# Minibinder mutations against a filamentous hemagglutinin domain protein

The target is a filamentous hemagglutinin N-terminal domain-containing protein from Burkholderiaceae.

Target sequence: IVAAPGSGAHVIQTQNGLNQVNIARPSAAGVSVGTFSQFDVTGKGAILNNSPTLVQSQLGGYINGNPNLTPGNSARIIVNQVLSNAPSRLNGALEVAGSRAQVIVANPSGIVANGANFINTSRAVLTTGTPNYGANGSLTGFTVNGGNITVEGAGLNAANVDQVDLLSRAIQINAAVYANNLNAIAGPNVVDYGSLATTPIAGTGPTPAVAIDVSQLGGMYANRIVLIGNEYGVGVSNRGVLAAQAGDLTL

Starting binder: MEVELRQKKGPDSLDVHVKTKSGEIIRVYVKDNKLYIKKGDDVEIYDVKNSNGEVYEKKIDDVHLRIQI

Modelled complex:
Amino acid sequence: IVAAPGSGAHVIQTQNGLNQVNIARPSAAGVSVGTFSQFDVTGKGAILNNSPTLVQSQLGGYINGNPNLTPGNSARIIVNQVLSNAPSRLNGALEVAGSRAQVIVANPSGIVANGANFINTSRAVLTTGTPNYGANGSLTGFTVNGGNITVEGAGLNAANVDQVDLLSRAIQINAAVYANNLNAIAGPNVVDYGSLATTPIAGTGPTPAVAIDVSQLGGMYANRIVLIGNEYGVGVSNRGVLAAQAGDLTL
Amino acid sequence: MEVELRQKKGPDSLDVHVKTKSGEIIRVYVKDNKLYIKKGDDVEIYDVKNSNGEVYEKKIDDVHLRIQI
Repeated sequence: IVAAPGSGAHVIQTQNGLNQVNIARPSAAGVSVGTFSQFDVTGKGAILNNSPTLVQSQLGGYINGNPNLTPGNSARIIVNQVLSNAPSRLNGALEVAGSRAQVIVANPSGIVANGANFINTSRAVLTTGTPNYGANGSLTGFTVNGGNITVEGAGLNAANVDQVDLLSRAIQINAAVYANNLNAIAGPNVVDYGSLATTPIAGTGPTPAVAIDVSQLGGMYANRIVLIGNEYGVGVSNRGVLAAQAGDLTL
Repeated sequence: MEVELRQKKGPDSLDVHVKTKSGEIIRVYVKDNKLYIKKGDDVEIYDVKNSNGEVYEKKIDDVHLRIQI
């Protein structure tokens, strides 16, 4: 994980060698915006430090408070925005240390999940869109005009997250996705953050062959699954299975 | 289980398989401007040639389907 020049987020290492992001100071709306030239999570995992004080993390043990934060001023929403041409590879746990938060990974260059999971996260958003901000630094949504999200290998393991959103022009599911509420929205759209309402826009580059493709190696396992493919002439195909999570998904 | 499928109409643009709690497969697909909801020998067919955001809602076993085309 490498912070972009002028980012309010600072990347350090834990004592056990994990990437630790001291998140940027939240806006008045509780939105922390970090900018990165590289945002990858290795099999060892990574930490987003949302604690103003010393806290015990699951992945990194005890970690010092984030100097960007003050008591009562932790983020509600943590935005990780990639500005480079480097795709994000999510191969392990992304932990929020301190107050539970919503976590966004925004990378127009693409996102690949292979054994991704989340700790202490209420909502996870993976998008190839650019974040849209409103008054007081609120997060209003995303402008999605291209890019791919791919789930492969060890899959996306987010059954402990209340809501998972995959927002891209194209989405490929070649392994299992486990979630509670799962939203996959494909196509060039402005997507509202709160409602997920879509407003179609022009895409950049070639039209993808398939908007959402769940291969025979893939599957989506959740209590609620929403698939949206609103790009004209581009289909939604599922050769795998959509199913409820096996076992006790009682709320 | 809730499944919502929302798609802008196009030729043969939807083909989705949903597994019920009993292990049966519901196939939801669009072909030749018709929406098919198939479970075993039970097939429901809707003409979607003139659909513009129409909602087709069905409960089959434990699955609540909402399809917007």

All structures and outcomes here are computed predictions, plausible but not verified by measurement.

## L5→K and D15→N

In the binder, L5 on the first strand rests against target L227, while D15 on the second forms backbone hydrogen bonds with target V236 and N238. With both mutated, the modelled interaction gets far weaker, and the starting design remains the incumbent. The mutant cannot be placed reliably on the target. A charge at a hydrophobic contact is a plausible cause, but either mutation could be responsible.

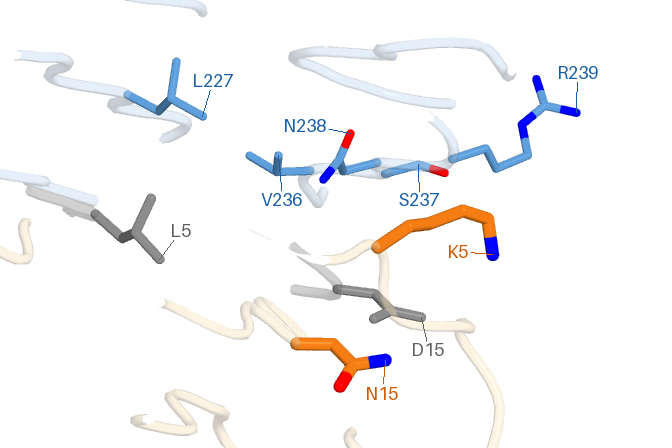
L5→K and D15→N near target L227, V236 and N238, with old side chains gray, new ones orange and target residues blue. The close-ups each come from a single predicted structure, whose polar contacts are dashed; some don't hold up in repeat predictions, and the text doesn't count them.

## D15→E

This mutation lengthens binder D15, the backbone partner of target V236 and N238, while keeping its charge. It is predicted to be strongly deleterious. E15 retains the pairing with N238 but loses that with V236, suggesting that charge alone is insufficient and side-chain length matters.

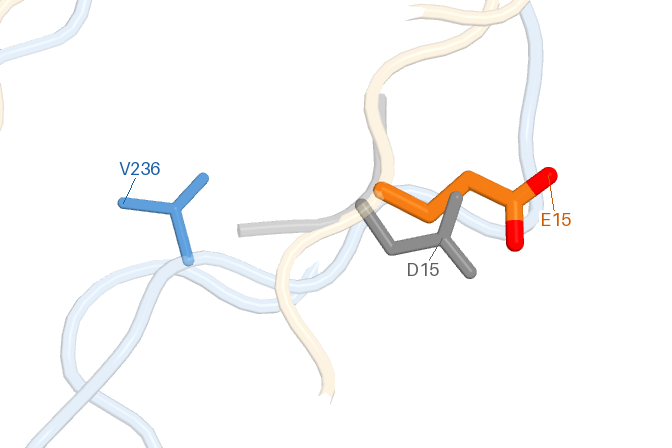
D15→E beside target V236.

## R6→M

Binder R6, on the first strand, pairs with the backbone of target L227 and G229 and leans on I228. Methionine here underperforms in silico. It makes the same contacts, so they do not explain the decline.

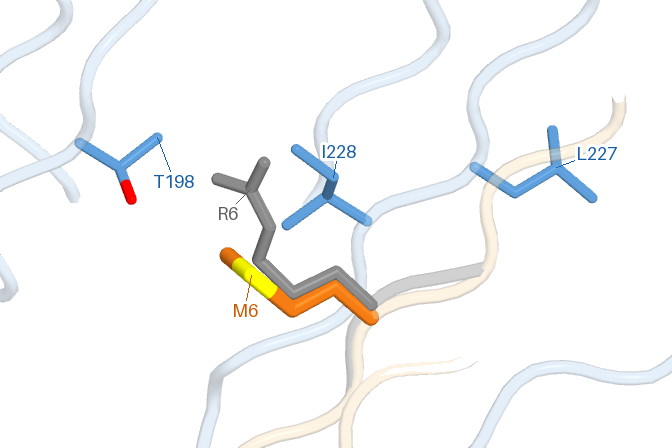
R6→M with target T198, L227 and I228.

## M1→F

The binder's first residue nestles among target I225, L242, A243 and A244. Exchanging it for phenylalanine is predicted to be neutral, and the incumbent keeps M1. The ring touches all of these but L242, so the hydrophobic patch seems to tolerate an aromatic without rewarding it.

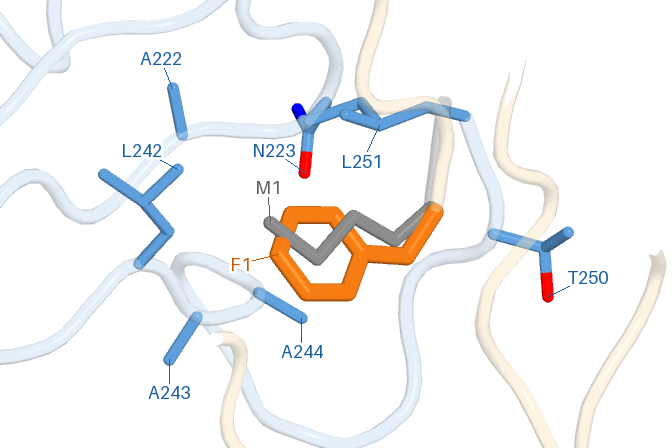
M1→F among target L242, A243 and A244.

## L5→F

An aromatic ring replaces binder L5, which contacts target L227. The modelled interaction gets weaker. F5 reaches both L227 and L242 on the target, but binder K8 loses its backbone bond to target G229. The added bulk may disturb pairing farther along the chain.

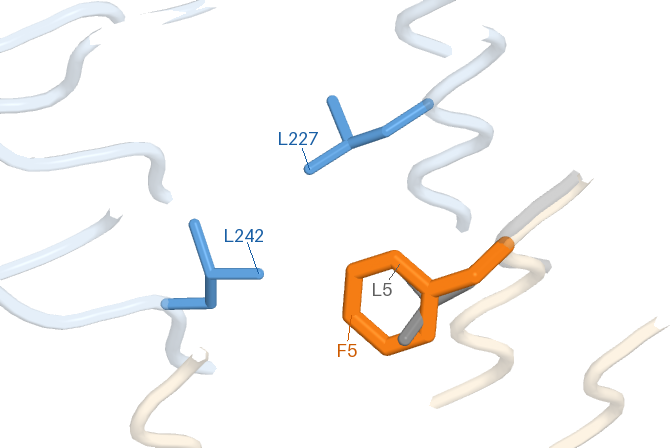
L5→F with target L227 and L242.

## E4→M

On the binder's first strand, E4 forms a salt bridge with target R224, lies against V226 and pairs with the backbone of I225 and L227. The methionine mutant is predicted to be deleterious. Only the salt bridge disappears, and a nonpolar side chain beside the arginine probably offers little in compensation.

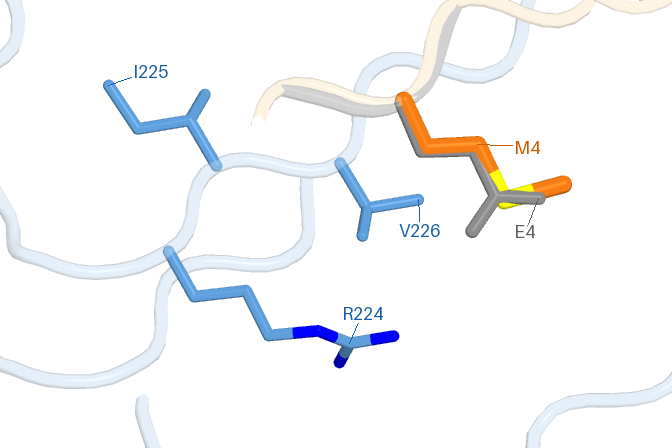
E4→M alongside target R224, I225 and V226.

## Q7→Y

Q7, in the binder loop after the first strand, hydrogen-bonds to the backbone of target V234. A tyrosine performs about as well in silico and is not adopted. It gives up that bond and only grazes target G229, which suggests the bond contributes little.

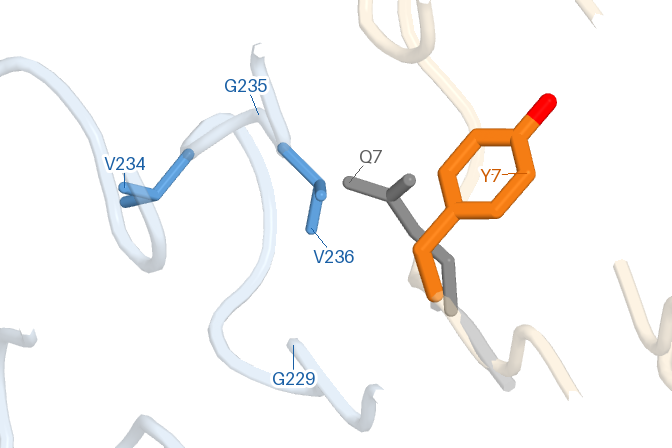
Q7→Y near target G229 and V234.

## H17→Q

Binder H17, on the second strand, hydrogen-bonds to the backbone of target N238 and pairs its own backbone with L242. Glutamine leaves the modelled interaction essentially unchanged, so the starting design is still the incumbent. The L242 pairing survives, the N238 bond goes, and binder Q7 gains contact with target G235. The histidine ring appears dispensable.

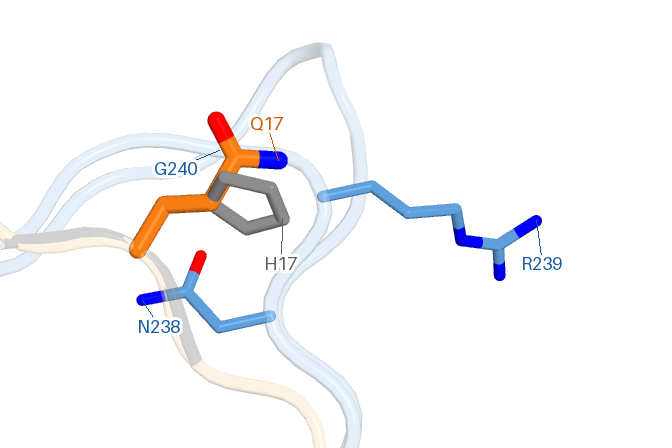
H17→Q beside target N238, R239 and G240.

## L5→I

Binder L5, against target L227, becomes its β-branched isomer. This mutant outperforms the incumbent in silico and takes its place. I5 only brushes L227, so closer packing does not explain the gain. Isoleucine's preference for β-strands may instead steady the binder's edge without the bulk of phenylalanine.

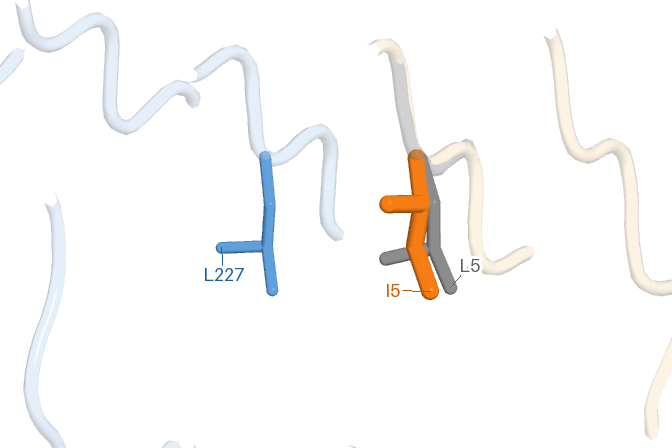
L5→I next to target L227.

## K8→F

In the incumbent's loop, K8 pairs with the backbone of target G229 and touches N230. Phenylalanine is predicted to be beneficial and is carried forward with I5. F8 settles against target L227, I228, G229, G235 and V236. Binder K9 also gains contact with target Y232 and a backbone bond to G233, while binder V16 meets target V236. The ring probably covers a hydrophobic patch and helps seat the loop.

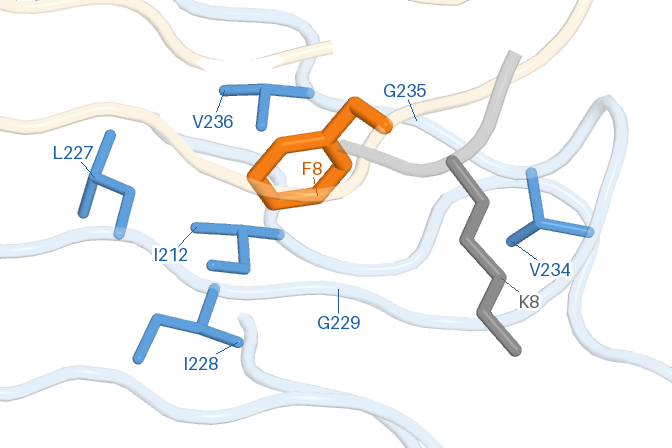
K8→F among target L227, I228, G229, G235 and V236.

## E4→Q and R6→L

Two charged residues on the binder's first strand change together: E4, which bridges to target R224 and touches V226, and R6, which rests on target I228. The modelled interaction gets stronger, and both mutations join the incumbent.

The salt bridge is gone, but both positions keep their backbone pairing and packing, and binder S13 adds a backbone bond to target G235. Leucine may suit I228, while glutamine keeps a polar group near R224. Neither can be credited alone, and since methionine underperforms in silico at each site, simply removing a charge is an unlikely explanation.

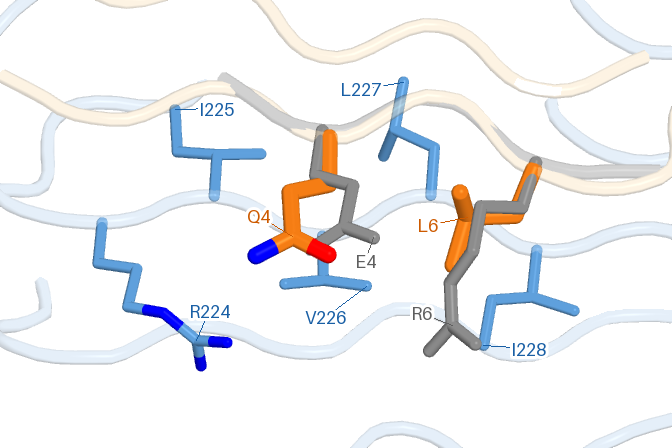
E4→Q and R6→L along target R224, V226 and I228.

## G10→M

Binder G10 sits in the loop, in glancing contact with target Y232 and G233. Introducing methionine is predicted to be highly deleterious. M10 engages them no more closely, while binder P11 loses contact with target Y232 and binder S13 loses its bond to target G235. The turn may need a backbone shape that glycine adopts most easily.

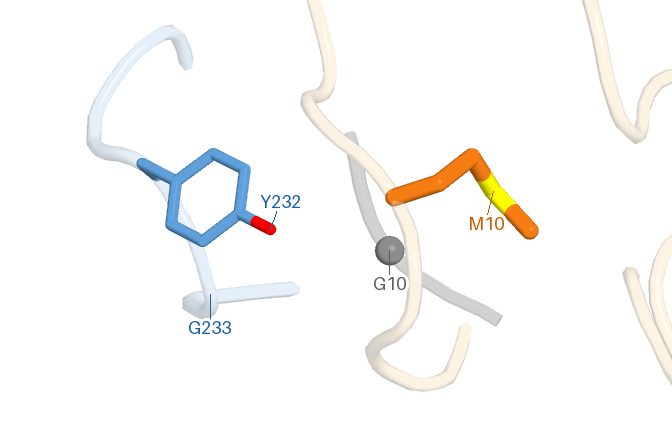
G10→M near target Y232 and G233.

## F8→T

A small polar residue replaces binder F8, which covers target L227, I228, G229, G235 and V236. In silico, the mutant underperforms by a wide margin. T8 keeps the backbone bond to target G229, hydrogen-bonds to the N230 backbone and touches N230 and Y232, but leaves the hydrophobic patch. Binder P11, S13 and V16 lose contacts with target Y232, G235 and V236, respectively. New packing by binder I5 and V16 apparently cannot replace the ring's anchoring role.

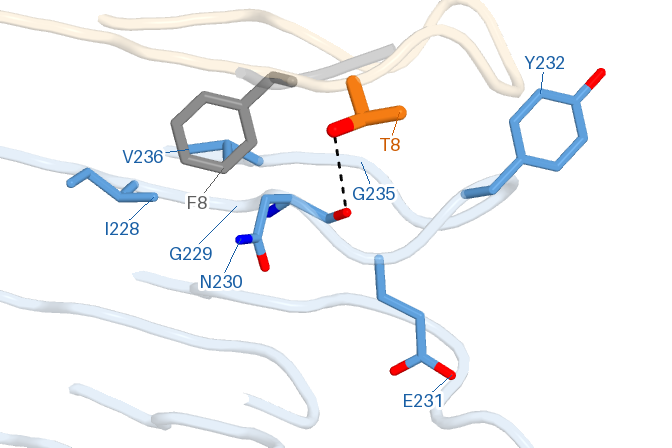
F8→T with target G229, N230, Y232 and V236.

## D15→Q

Binder D15, still paired with target V236 and N238, becomes longer and uncharged. The modelled interaction gets much weaker. Q15 keeps both pairings and binder K19 gains contact with target V241, yet the same P11, S13 and V16 contacts vanish as with F8→T. Every replacement tried at position 15 fares poorly, although asparagine is never tested alone. The short aspartate may help position the second strand and adjoining loop.

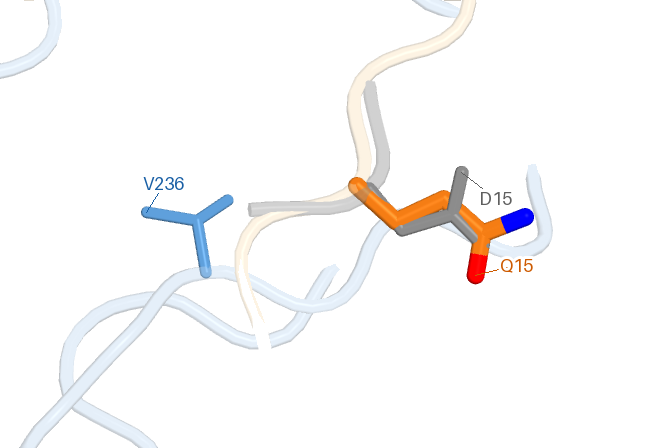
D15→Q beside target V236.

## Q4→N

This mutation shortens binder Q4, which lies on target V226 and pairs with I225 and L227. It is predicted to be deleterious. Those contacts persist, though binder H17 loses a hydrogen bond from its backbone to target N238. The local contacts offer no explanation, but asparagine's lower strand propensity could contribute.

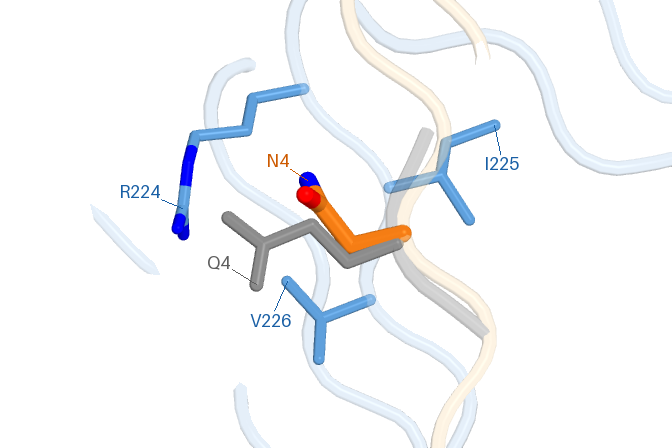
Q4→N alongside target R224, I225 and V226.

## V3→I and S13→E

Binder V3, on the first strand, lightly contacts target I225 and L242, and binder S13, in the loop, pairs with target G235 and V236. The double mutant greatly underperforms the incumbent in silico and is discarded.

I3 now presses against L242, but E13 keeps only the V236 pairing. Despite some new contacts elsewhere, binder M1 parts from target I225, and binder F8 loses its packing against target L227 and G229. Crowding at position 3 or a shifted loop could be responsible, and the two effects cannot be separated.

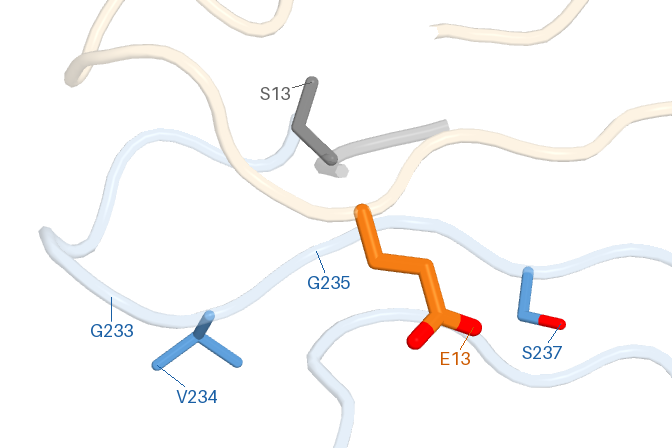
S13→E near target G233, V234, G235 and S237.

## The design with E4→Q, L5→I, R6→L and K8→F

The best design overall carries these four mutations and far outperforms the starting binder in silico.

Final binder: MEVQILQFKGPDSLDVHVKTKSGEIIRVYVKDNKLYIKKGDDVEIYDVKNSNGEVYEKKIDDVHLRIQI

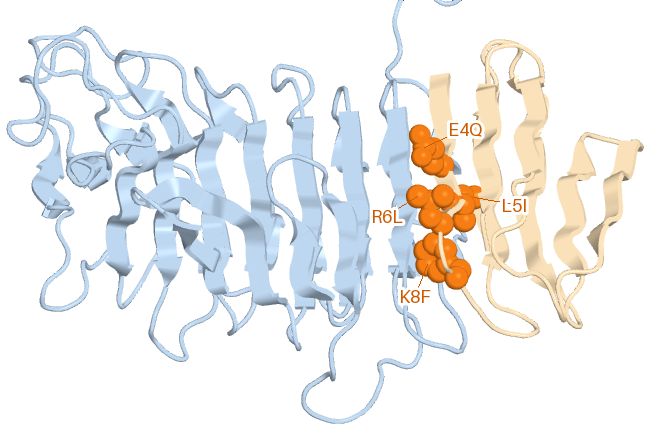
The final complex, with the target pale blue, the binder pale orange and the side chains changed from the start as orange spheres.

## What the predictions favor

The predictions favor a binder that pairs two strands with the target's backbone. Binder positions 2, 4, 6 and 8 follow the target from N223 to G229, while positions 13, 15, 17 and 19 follow it from G235 to L242. Side chains still matter at these sites, even when their own backbone bonds are unchanged.

On the binder's first strand, the preferred pattern is methionine or phenylalanine at position 1, isoleucine at 5, and glutamine at 4 together with leucine at 6. The loop does best with a large hydrophobic ring at 8, against target L227 and V236, and glycine at 10. The second strand favors aspartate at 15. Binder E2 bridges to target R224, and binder L14, V16 and V18 cover target V236 and L242, though none of these four is varied. Positions 7 and 17 each tolerate the one substitution tried.

The modelled outcomes argue against methionine or asparagine at binder position 4, an aromatic at 5, methionine at 6 or 10, a small polar residue at 8, and a longer side chain at 15. They also disfavor L5→K combined with D15→N, and V3→I combined with S13→E.